The target is a cupin type-2 domain-containing protein from Sulfolobaceae.

Target sequence: MDYYLSNISKVEKQKVPIKGSKGAYIQWLVTKNEGAHYAVRRFTLEPNGVIPMHTHKYQETVVIVKGKCKVCVADKTYELKDGDYIFIDGGVKHAFVNYDKELEFFCIIDYPDDMSIQTIDEKCD

Starting minibinder sequence: GEYEATSSSLTPEQRELQRAIQDEGVTSASVEEVRRVFGGNASRRAIAHFLIFIEFYNASYAIDDPEQKAQAEELIDALRELLARQ

Predicted structure:
């Protein structure tokens, strides 16, 4: 297969399984199944949705396309809104805390050998 | 490529299994159910979609619970076998 063309509406949402997540959903758009060495994912967070503090060896870039949220990255806190993007290197702890409206962002990750995720008992304040 | 090749829709039974795992975790019954629910006419895309779900679950959840990790790994193996038959 030389290319892959689709629509987001054909991809069913899954609950984000990171321990402590609430109101957070993921769609896997392009992955190793398409032969890519990376994955493109779409996240949807409901009002007050949370993806708690966690870390992993894989890198990610997040692009906000609708809404805004609080993002904790390392020891800093930022408010990101539509059009903002952030690269988060492997091993850097991070969390997403949504406000009172729907949030949508795209996320691109690589595929290192170790894809495990470690949750961190630390609040994103 | 083709729009038909892009569908990842689960059947109602497959979707129900996904919801059960999300709410209750992976069990030995979940492995048996996967073989039954995906063993017939399941599309390659549906199997691959469910495999990604379980791999992400295993990466996120099963690390903290050895029994859940072992069950998720068995389920991953079963799904990979089914996918290879396509």
């Amino acid at each position: 297969m030389d290319y892959y063309l689709s629509n987001i509406s054909k991809v069913e949402k899954q609950k984000v399984p990171i321990k402590g997540s609430k109101g957070a959903y993921i769609q896997w758009l392009v992955t190793k199944n398409e032969g890519a060495h990376y994955a493109v994912r779409r996240f949807t967070l409901e009002p007050n949705g949370v993806i708690p503090m966690h870390t992993h060896k894989y890198q990610e870039t997040v692009v906000i396309v609708k809404g805004k949220c609080k993002v904790c990255v390392a020891d800093k806190t930022y408010e990101l809104k539509d059009g903002d993007y952030i690269f988060i290197d492997g091993g850097v702890k991070h969390a997403f805390v949504n406000y009172d409206k729907e949030l949508e962002f795209f996320c691109i990750i690589d595929y290192p050998d170790d894809m495990s995720i470690q949750t961190i008992d630390e609040k994103c304040d | 490529g083709e729009y038909e090749a892009t569908s990842s829709s689960l059947t109602p039974e497959q979707r129900e299994l996904q919801r059960a795992i999300q709410d209750e975790g992976v069990t030995s019954a979940s492995v048996e159910e996967v073989r039954r629910v995906f063993g017939g006419n399941a599309s390659r895309r549906a199997i691959a979609h469910f495999l990604i779900f379980i791999e992400f679950y295993n990466a996120s959840y099963a690390i903290d619970d050895p029994e859940q990790k072992a069950q998720a790994e068995e389920l991953i193996d079963a799904l990979r076998e089914l996918l290879a038959r396509q």

All the structures and binding outcomes described here come from computer models, and none has been measured.

## Mutant 1: R45K and Y57W

Both mutations fall in the binder's third helix, where R45 lies against target Y4 and forms a salt bridge with target E34, and Y57 grazes target P17. The predicted effect is neutral, so the starting design stays. K45 reproduces the arginine's contacts, suggesting that either positive side chain can serve. W57 rests more fully on P17, but binder I63 loses touch with target S116.

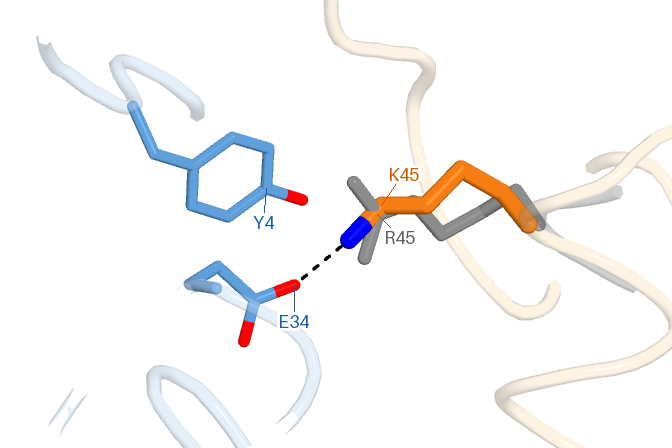
R45K beside target Y4 and E34, with the old side chain in gray, the new one in orange and target residues in blue. Here and below, any dashes link polar atoms that lie close in one sampled model; the text counts only contacts that most of the models share.

## Mutant 2: Q22E and A48T

Binder Q22, in the first helix, lies along target K15 and hydrogen-bonds to its backbone. A48, in the third helix, touches target N33. The predicted effect is strongly positive, and this becomes the best design so far. Both new residues keep the old contacts, while binder Q18 gains a hydrogen bond to the backbone of target K13. Glutamate's charge may suit the nearby lysines, and threonine offers N33 more surface, but neither mutation can be credited separately.

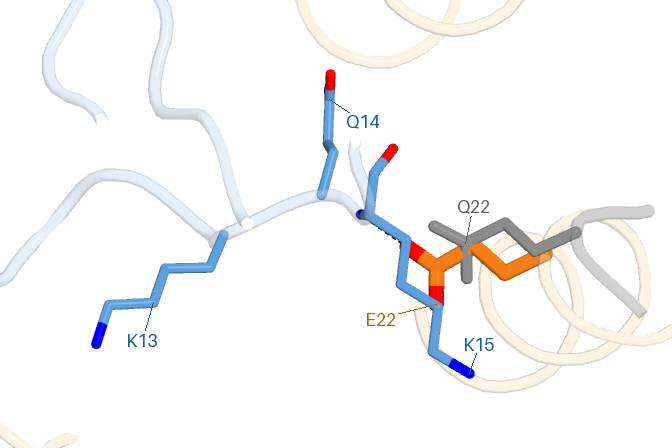
Q22E with target K13, Q14 and K15.

## Mutant 3: A59L and S60Y

In the third helix, binder A59 makes a backbone-to-backbone hydrogen bond with target I117, and S60 sits against target P17 and I18. Together the mutations have a large negative predicted effect, and the model cannot place the binder reliably. This stretch probably approaches the target too closely for one or both larger side chains.

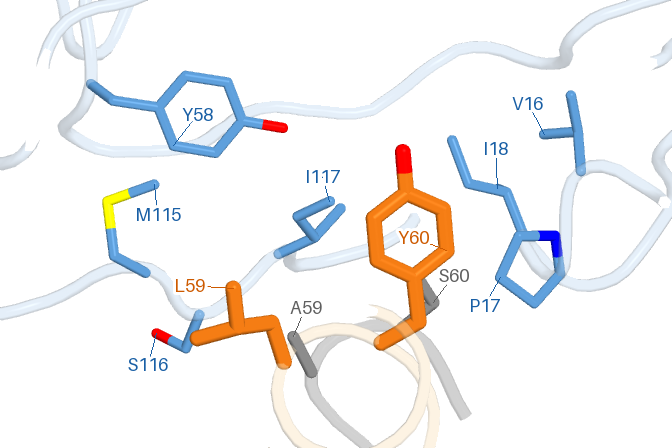
A59L and S60Y near target P17, I18, S116 and I117.

## Mutant 4: S7P

Binder S7, in the loop before the first helix, only brushes target K10, V11 and E12. With proline here, the predicted effect is negative. P7 does settle against K10, but its ring restricts the backbone, which may cost more than the contact returns.

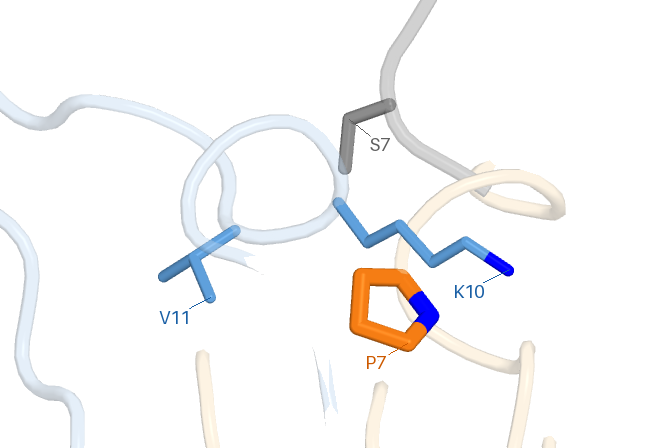
S7P near target K10 and V11, with the old binder laid onto the new pose.

## Mutant 5: E22R and A59I

Binder E22 hydrogen-bonds to the backbone of target K15, and A59 to that of target I117. The predicted effect is strongly negative, with no dependable binding arrangement. Arginine would bring positive charge next to a lysine, and branched isoleucine could crowd the approach to I117. Either might be responsible.

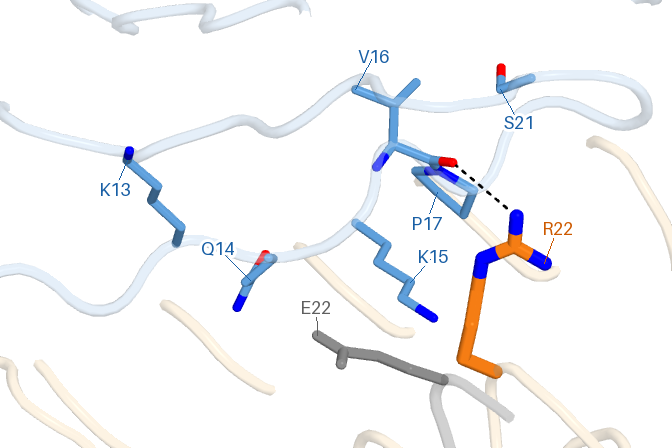
E22R near target Q14, K15 and V16.

## Mutant 6: E22M

Here binder E22, which rests on target K15 and bonds to its backbone, changes alone. The predicted effect is negative and large, and the binder's placement again becomes uncertain. Methionine is long enough to lie along a lysine but is uncharged and a poor hydrogen-bond partner, so nonpolar contact alone seems insufficient.

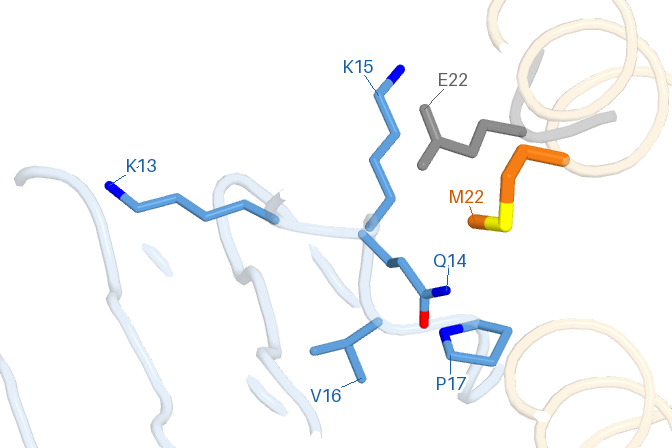
E22M near target Q14, K15 and V16.

## Mutant 7: E22D

Aspartate shortens binder E22, the partner of target K15, by one carbon while keeping its charge. This has a strongly negative predicted effect. D22 still touches K15 but misses the hydrogen bond, and binder H49 loses its backbone hydrogen bond to target Q14. Reach appears to matter, since the right charge does not preserve the interaction.

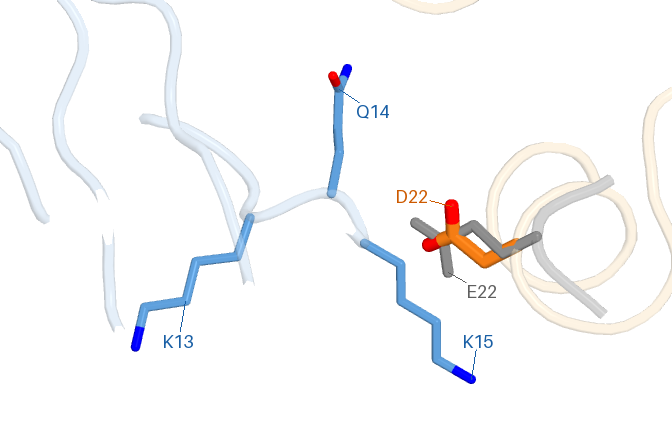
E22D with target K13, Q14 and K15.

## Mutant 8: S9K

Binder S9 sits in the opening loop, in faint contact with target K10 and E12. For lysine, the predicted effect is strongly negative. K9 remains peripheral, and binder R15 no longer lies against E12. Repulsion from target K10 is possible, but the contacts do not explain so large a loss.

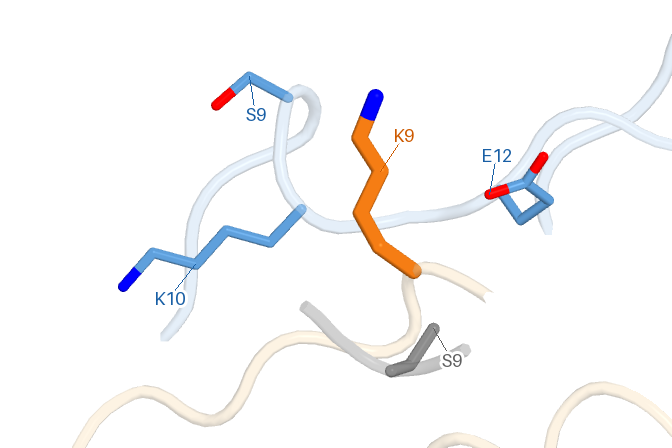
S9K near target S9, K10 and E12.

## Mutant 9: Y61Q and I63Q

Toward the end of the third helix, binder Y61 skims target P17 and K19, and I63 skims target I117. The predicted effect is positive, and both glutamines are carried forward. Q61 rests on P17 and makes a backbone-to-backbone hydrogen bond with it, while Q63 meets target S116. Binder S60 trades its packing against P17 for a hydrogen bond to that residue's backbone, and binder F56 reaches target V16. Flexible polar side chains may let this end of the helix seat more closely, though their separate shares are unknown.

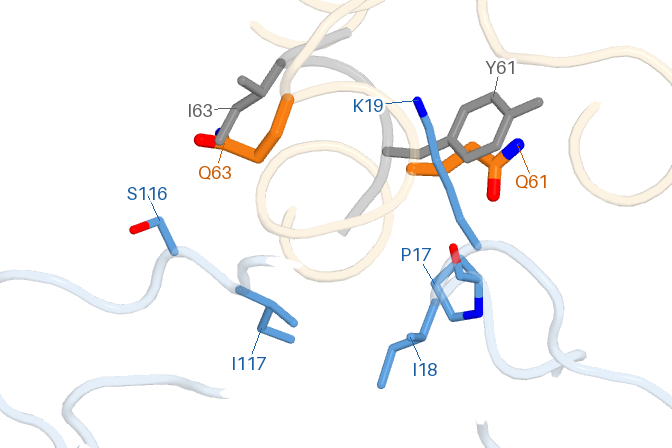
Y61Q and I63Q near target P17, K19, S116 and I117.

## Mutant 10: I52N

Binder I52, in the third helix, lies against target W28 and T31. Asparagine gives a positive predicted effect and joins the best design so far. N52 keeps the W28 contact and hydrogen-bonds to target T31 and N33. Binder T48 also gains a hydrogen bond to target E34, and binder L51 meets N33, although the backbone bonds of Q18 and Q61 disappear. The likely lesson is that this pocket has a polar rim, which an amide can satisfy and isoleucine cannot.

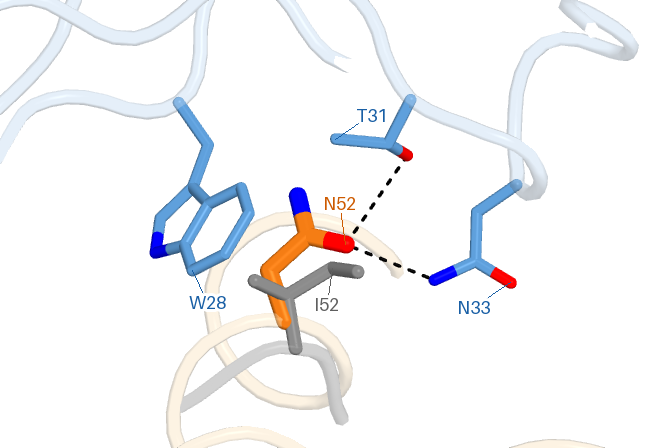
I52N with target W28, T31 and N33.

## Mutant 11: A5N and T48G

Binder A5, in the opening loop, has no lasting target contact, whereas T48 touches target N33 and hydrogen-bonds to target E34. The predicted effect is neutral, and neither mutation is kept. N5 finds no partner. Binder N52 loses its bond to target T31, but G48 bonds to N33 through its backbone, and binder R44 and L83 also engage N33. These replacements may compensate, suggesting that threonine is dispensable in this setting.

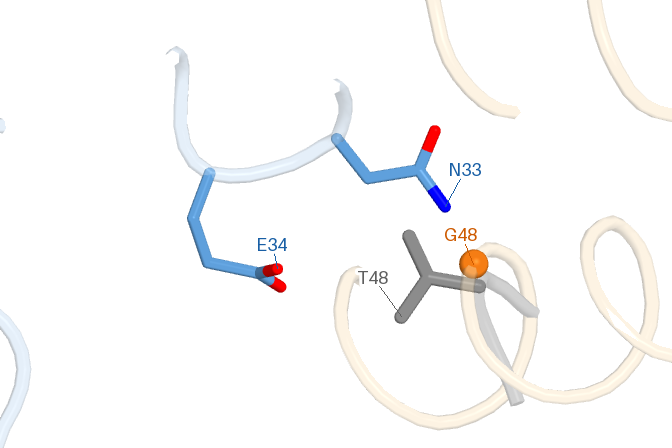
T48G beside target N33 and E34.

## Mutant 12: Y3W and F56V

Binder Y3, in the opening loop, rests on target L5. F56, in the third helix, nestles among target V16, P17, I18, I26, W28 and I117. The predicted effect of the pair is strongly negative. W3 adds contact with target S6, but V56 retains only P17 and W28. Valine probably leaves the hydrophobic pocket underfilled, although its effect is not isolated.

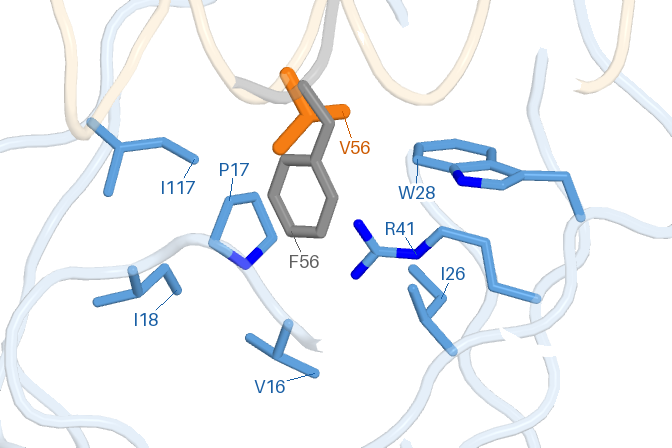
F56V among target V16, P17, I18, I26, W28 and I117.

## Mutant 13: R15A and E22A

In the first helix, binder R15 forms a salt bridge with target E12, and E22 bonds to the backbone of target K15. The predicted effect is negative. A15 scarcely reaches E12 and A22 has no stable partner, so the loss of these polar links is a plausible cause. The contacts do not explain why it costs less than E22M or E22D alone.

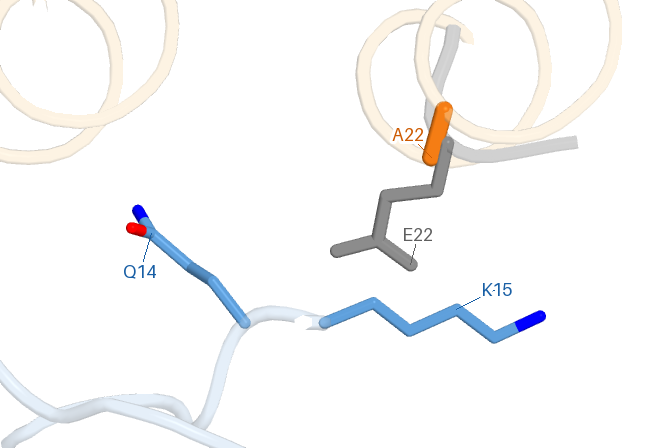
E22A near target Q14 and K15.

## Mutant 14: A59P

Proline replaces binder A59, whose backbone pairs with that of target I117. A large negative predicted effect follows. P59 touches target S116, but the I117 hydrogen bond is gone, and binder H49 loses part of its hold on target Q14. Proline lacks a backbone NH and tends to distort helices. Alongside the leucine and isoleucine mutants, this suggests a need for a small residue with an ordinary backbone.

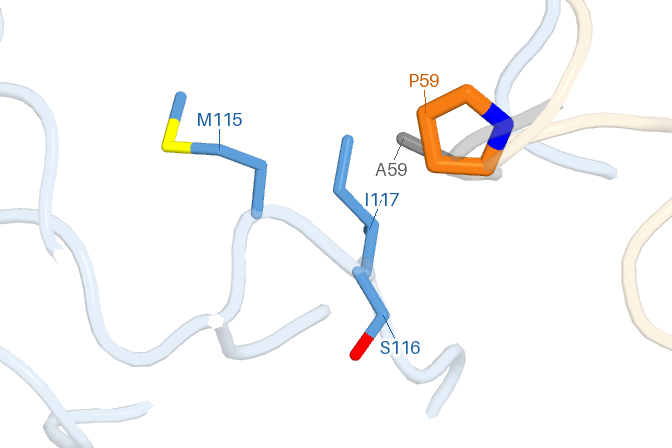
A59P near target M115, S116 and I117.

## Mutant 15: S9Q and E55R

Binder S9 lightly touches target K10 and E12, while E55, in the third helix, forms a salt bridge with target K32 and a hydrogen bond with target N33. The predicted effect is strongly negative. R55 keeps the N33 bond but sets a positive charge beside K32, and binder T48, L51 and N52 each lose a contact. Repulsion is a likely cause. Q9 stays peripheral but may contribute, given that S9K was costly alone.

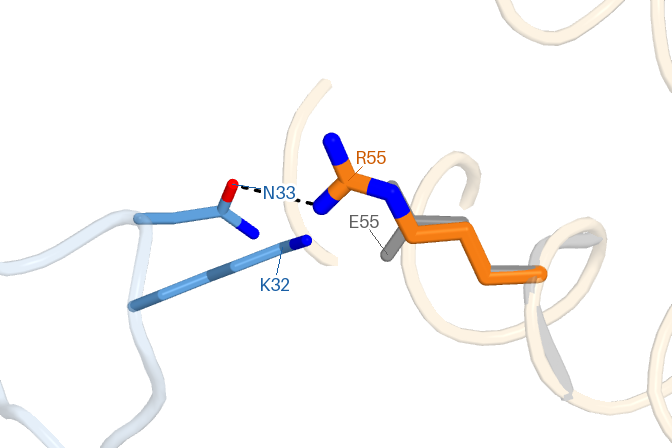
E55R beside target K32 and N33.

## Mutant 16: E22W and N52F

Aromatic rings replace binder E22, which bonds to the backbone of target K15, and N52, which touches target W28 and bonds to target T31 and N33. The predicted effect is negative by a wide margin, and the model settles on no trustworthy complex. Phenylalanine cannot supply the asparagine's hydrogen bonds, and either ring may be too bulky.

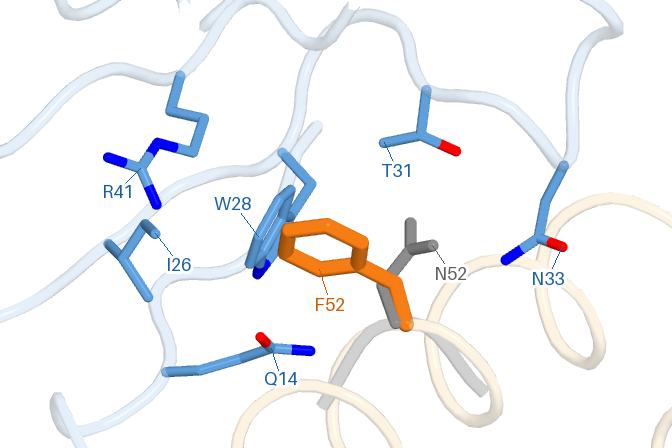
N52F near target W28, T31 and N33, with the mutant laid onto the earlier design's pose.

## Mutant 17: D23Q and E55T

Binder D23, in the first helix, forms a salt bridge with target K15. E55 forms one with target K32 and also bonds to target N33. Neutralizing both has a strongly negative predicted effect. Neither Q23 nor T55 holds a lasting contact, which suggests that at least one of these charge pairs is important.

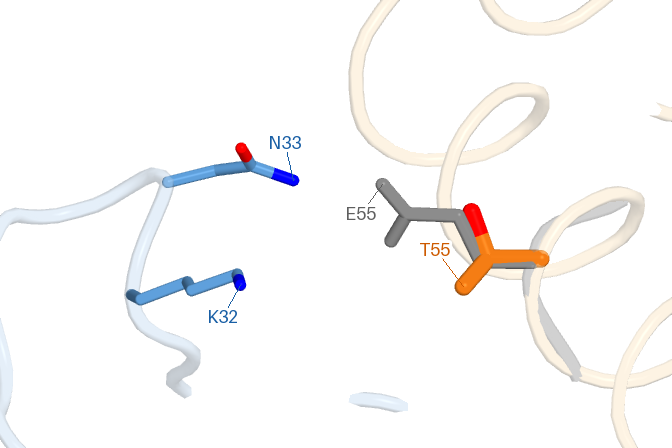
E55T near target K32 and N33.

## Mutant 18: Y3R and A5G

In the binder's opening loop, Y3 lies against target L5, and A5 has no regular partner. The predicted effect is neutral, so the best design so far stands. R3 merely grazes target Y3, and G5 remains free. The L5 contact apparently contributes little.

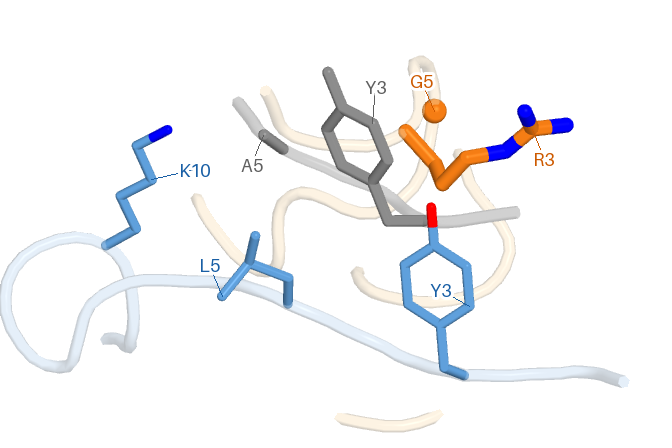
Y3R and A5G near target Y3, L5 and K10.

## The final design and the target's preferences

The best design overall is mutant 10, which carries Q22E, A48T, I52N, Y61Q and I63Q. Its modelled interface is confident, and its predicted binding is far better than that of the starting design.

Final sequence: GEYEATSSSLTPEQRELQRAIEDEGVTSASVEEVRRVFGGNASRRAITHFLNFIEFYNASQAQDDPEQKAQAEELIDALRELLARQ

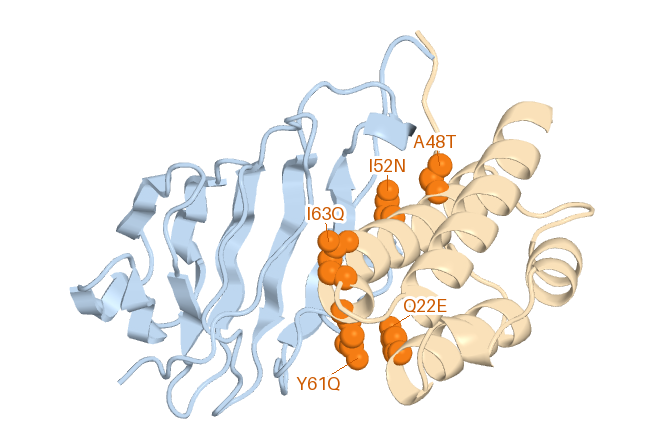
The final complex, with the target in pale blue, the binder in pale orange and side chains that differ from the start as orange spheres.

The predictions favor a third helix with a hydrophobic anchor surrounded by polar contacts. Binder position 56 appears to need a large nonpolar group, such as phenylalanine, for the pocket around target P17, I26 and W28. Position 52 prefers asparagine to isoleucine, bonding to target T31 and N33. Small residues at 59 and 60 suit the close approach to target I117 and P17, and glutamines at 61 and 63 are favored as a pair. Binder H49 engages target Q14, though it was never mutated.

Around this core, the predictions favor glutamate at binder position 22 to reach the backbone of target K15, acidic residues at 23 and 55 facing target K15 and K32, and arginine at 15 facing target E12. Apart from position 22, this evidence comes from paired mutations. Positions 3, 5, 45, 48 and 57 seem more tolerant. The changes to avoid, by these predictions, are shortening or removing the polar group at 22, shrinking 56, adding bulk at 59 and 60, introducing proline at 7 or 59, and placing positive charge near the target's lysines at 9, 22 or 55.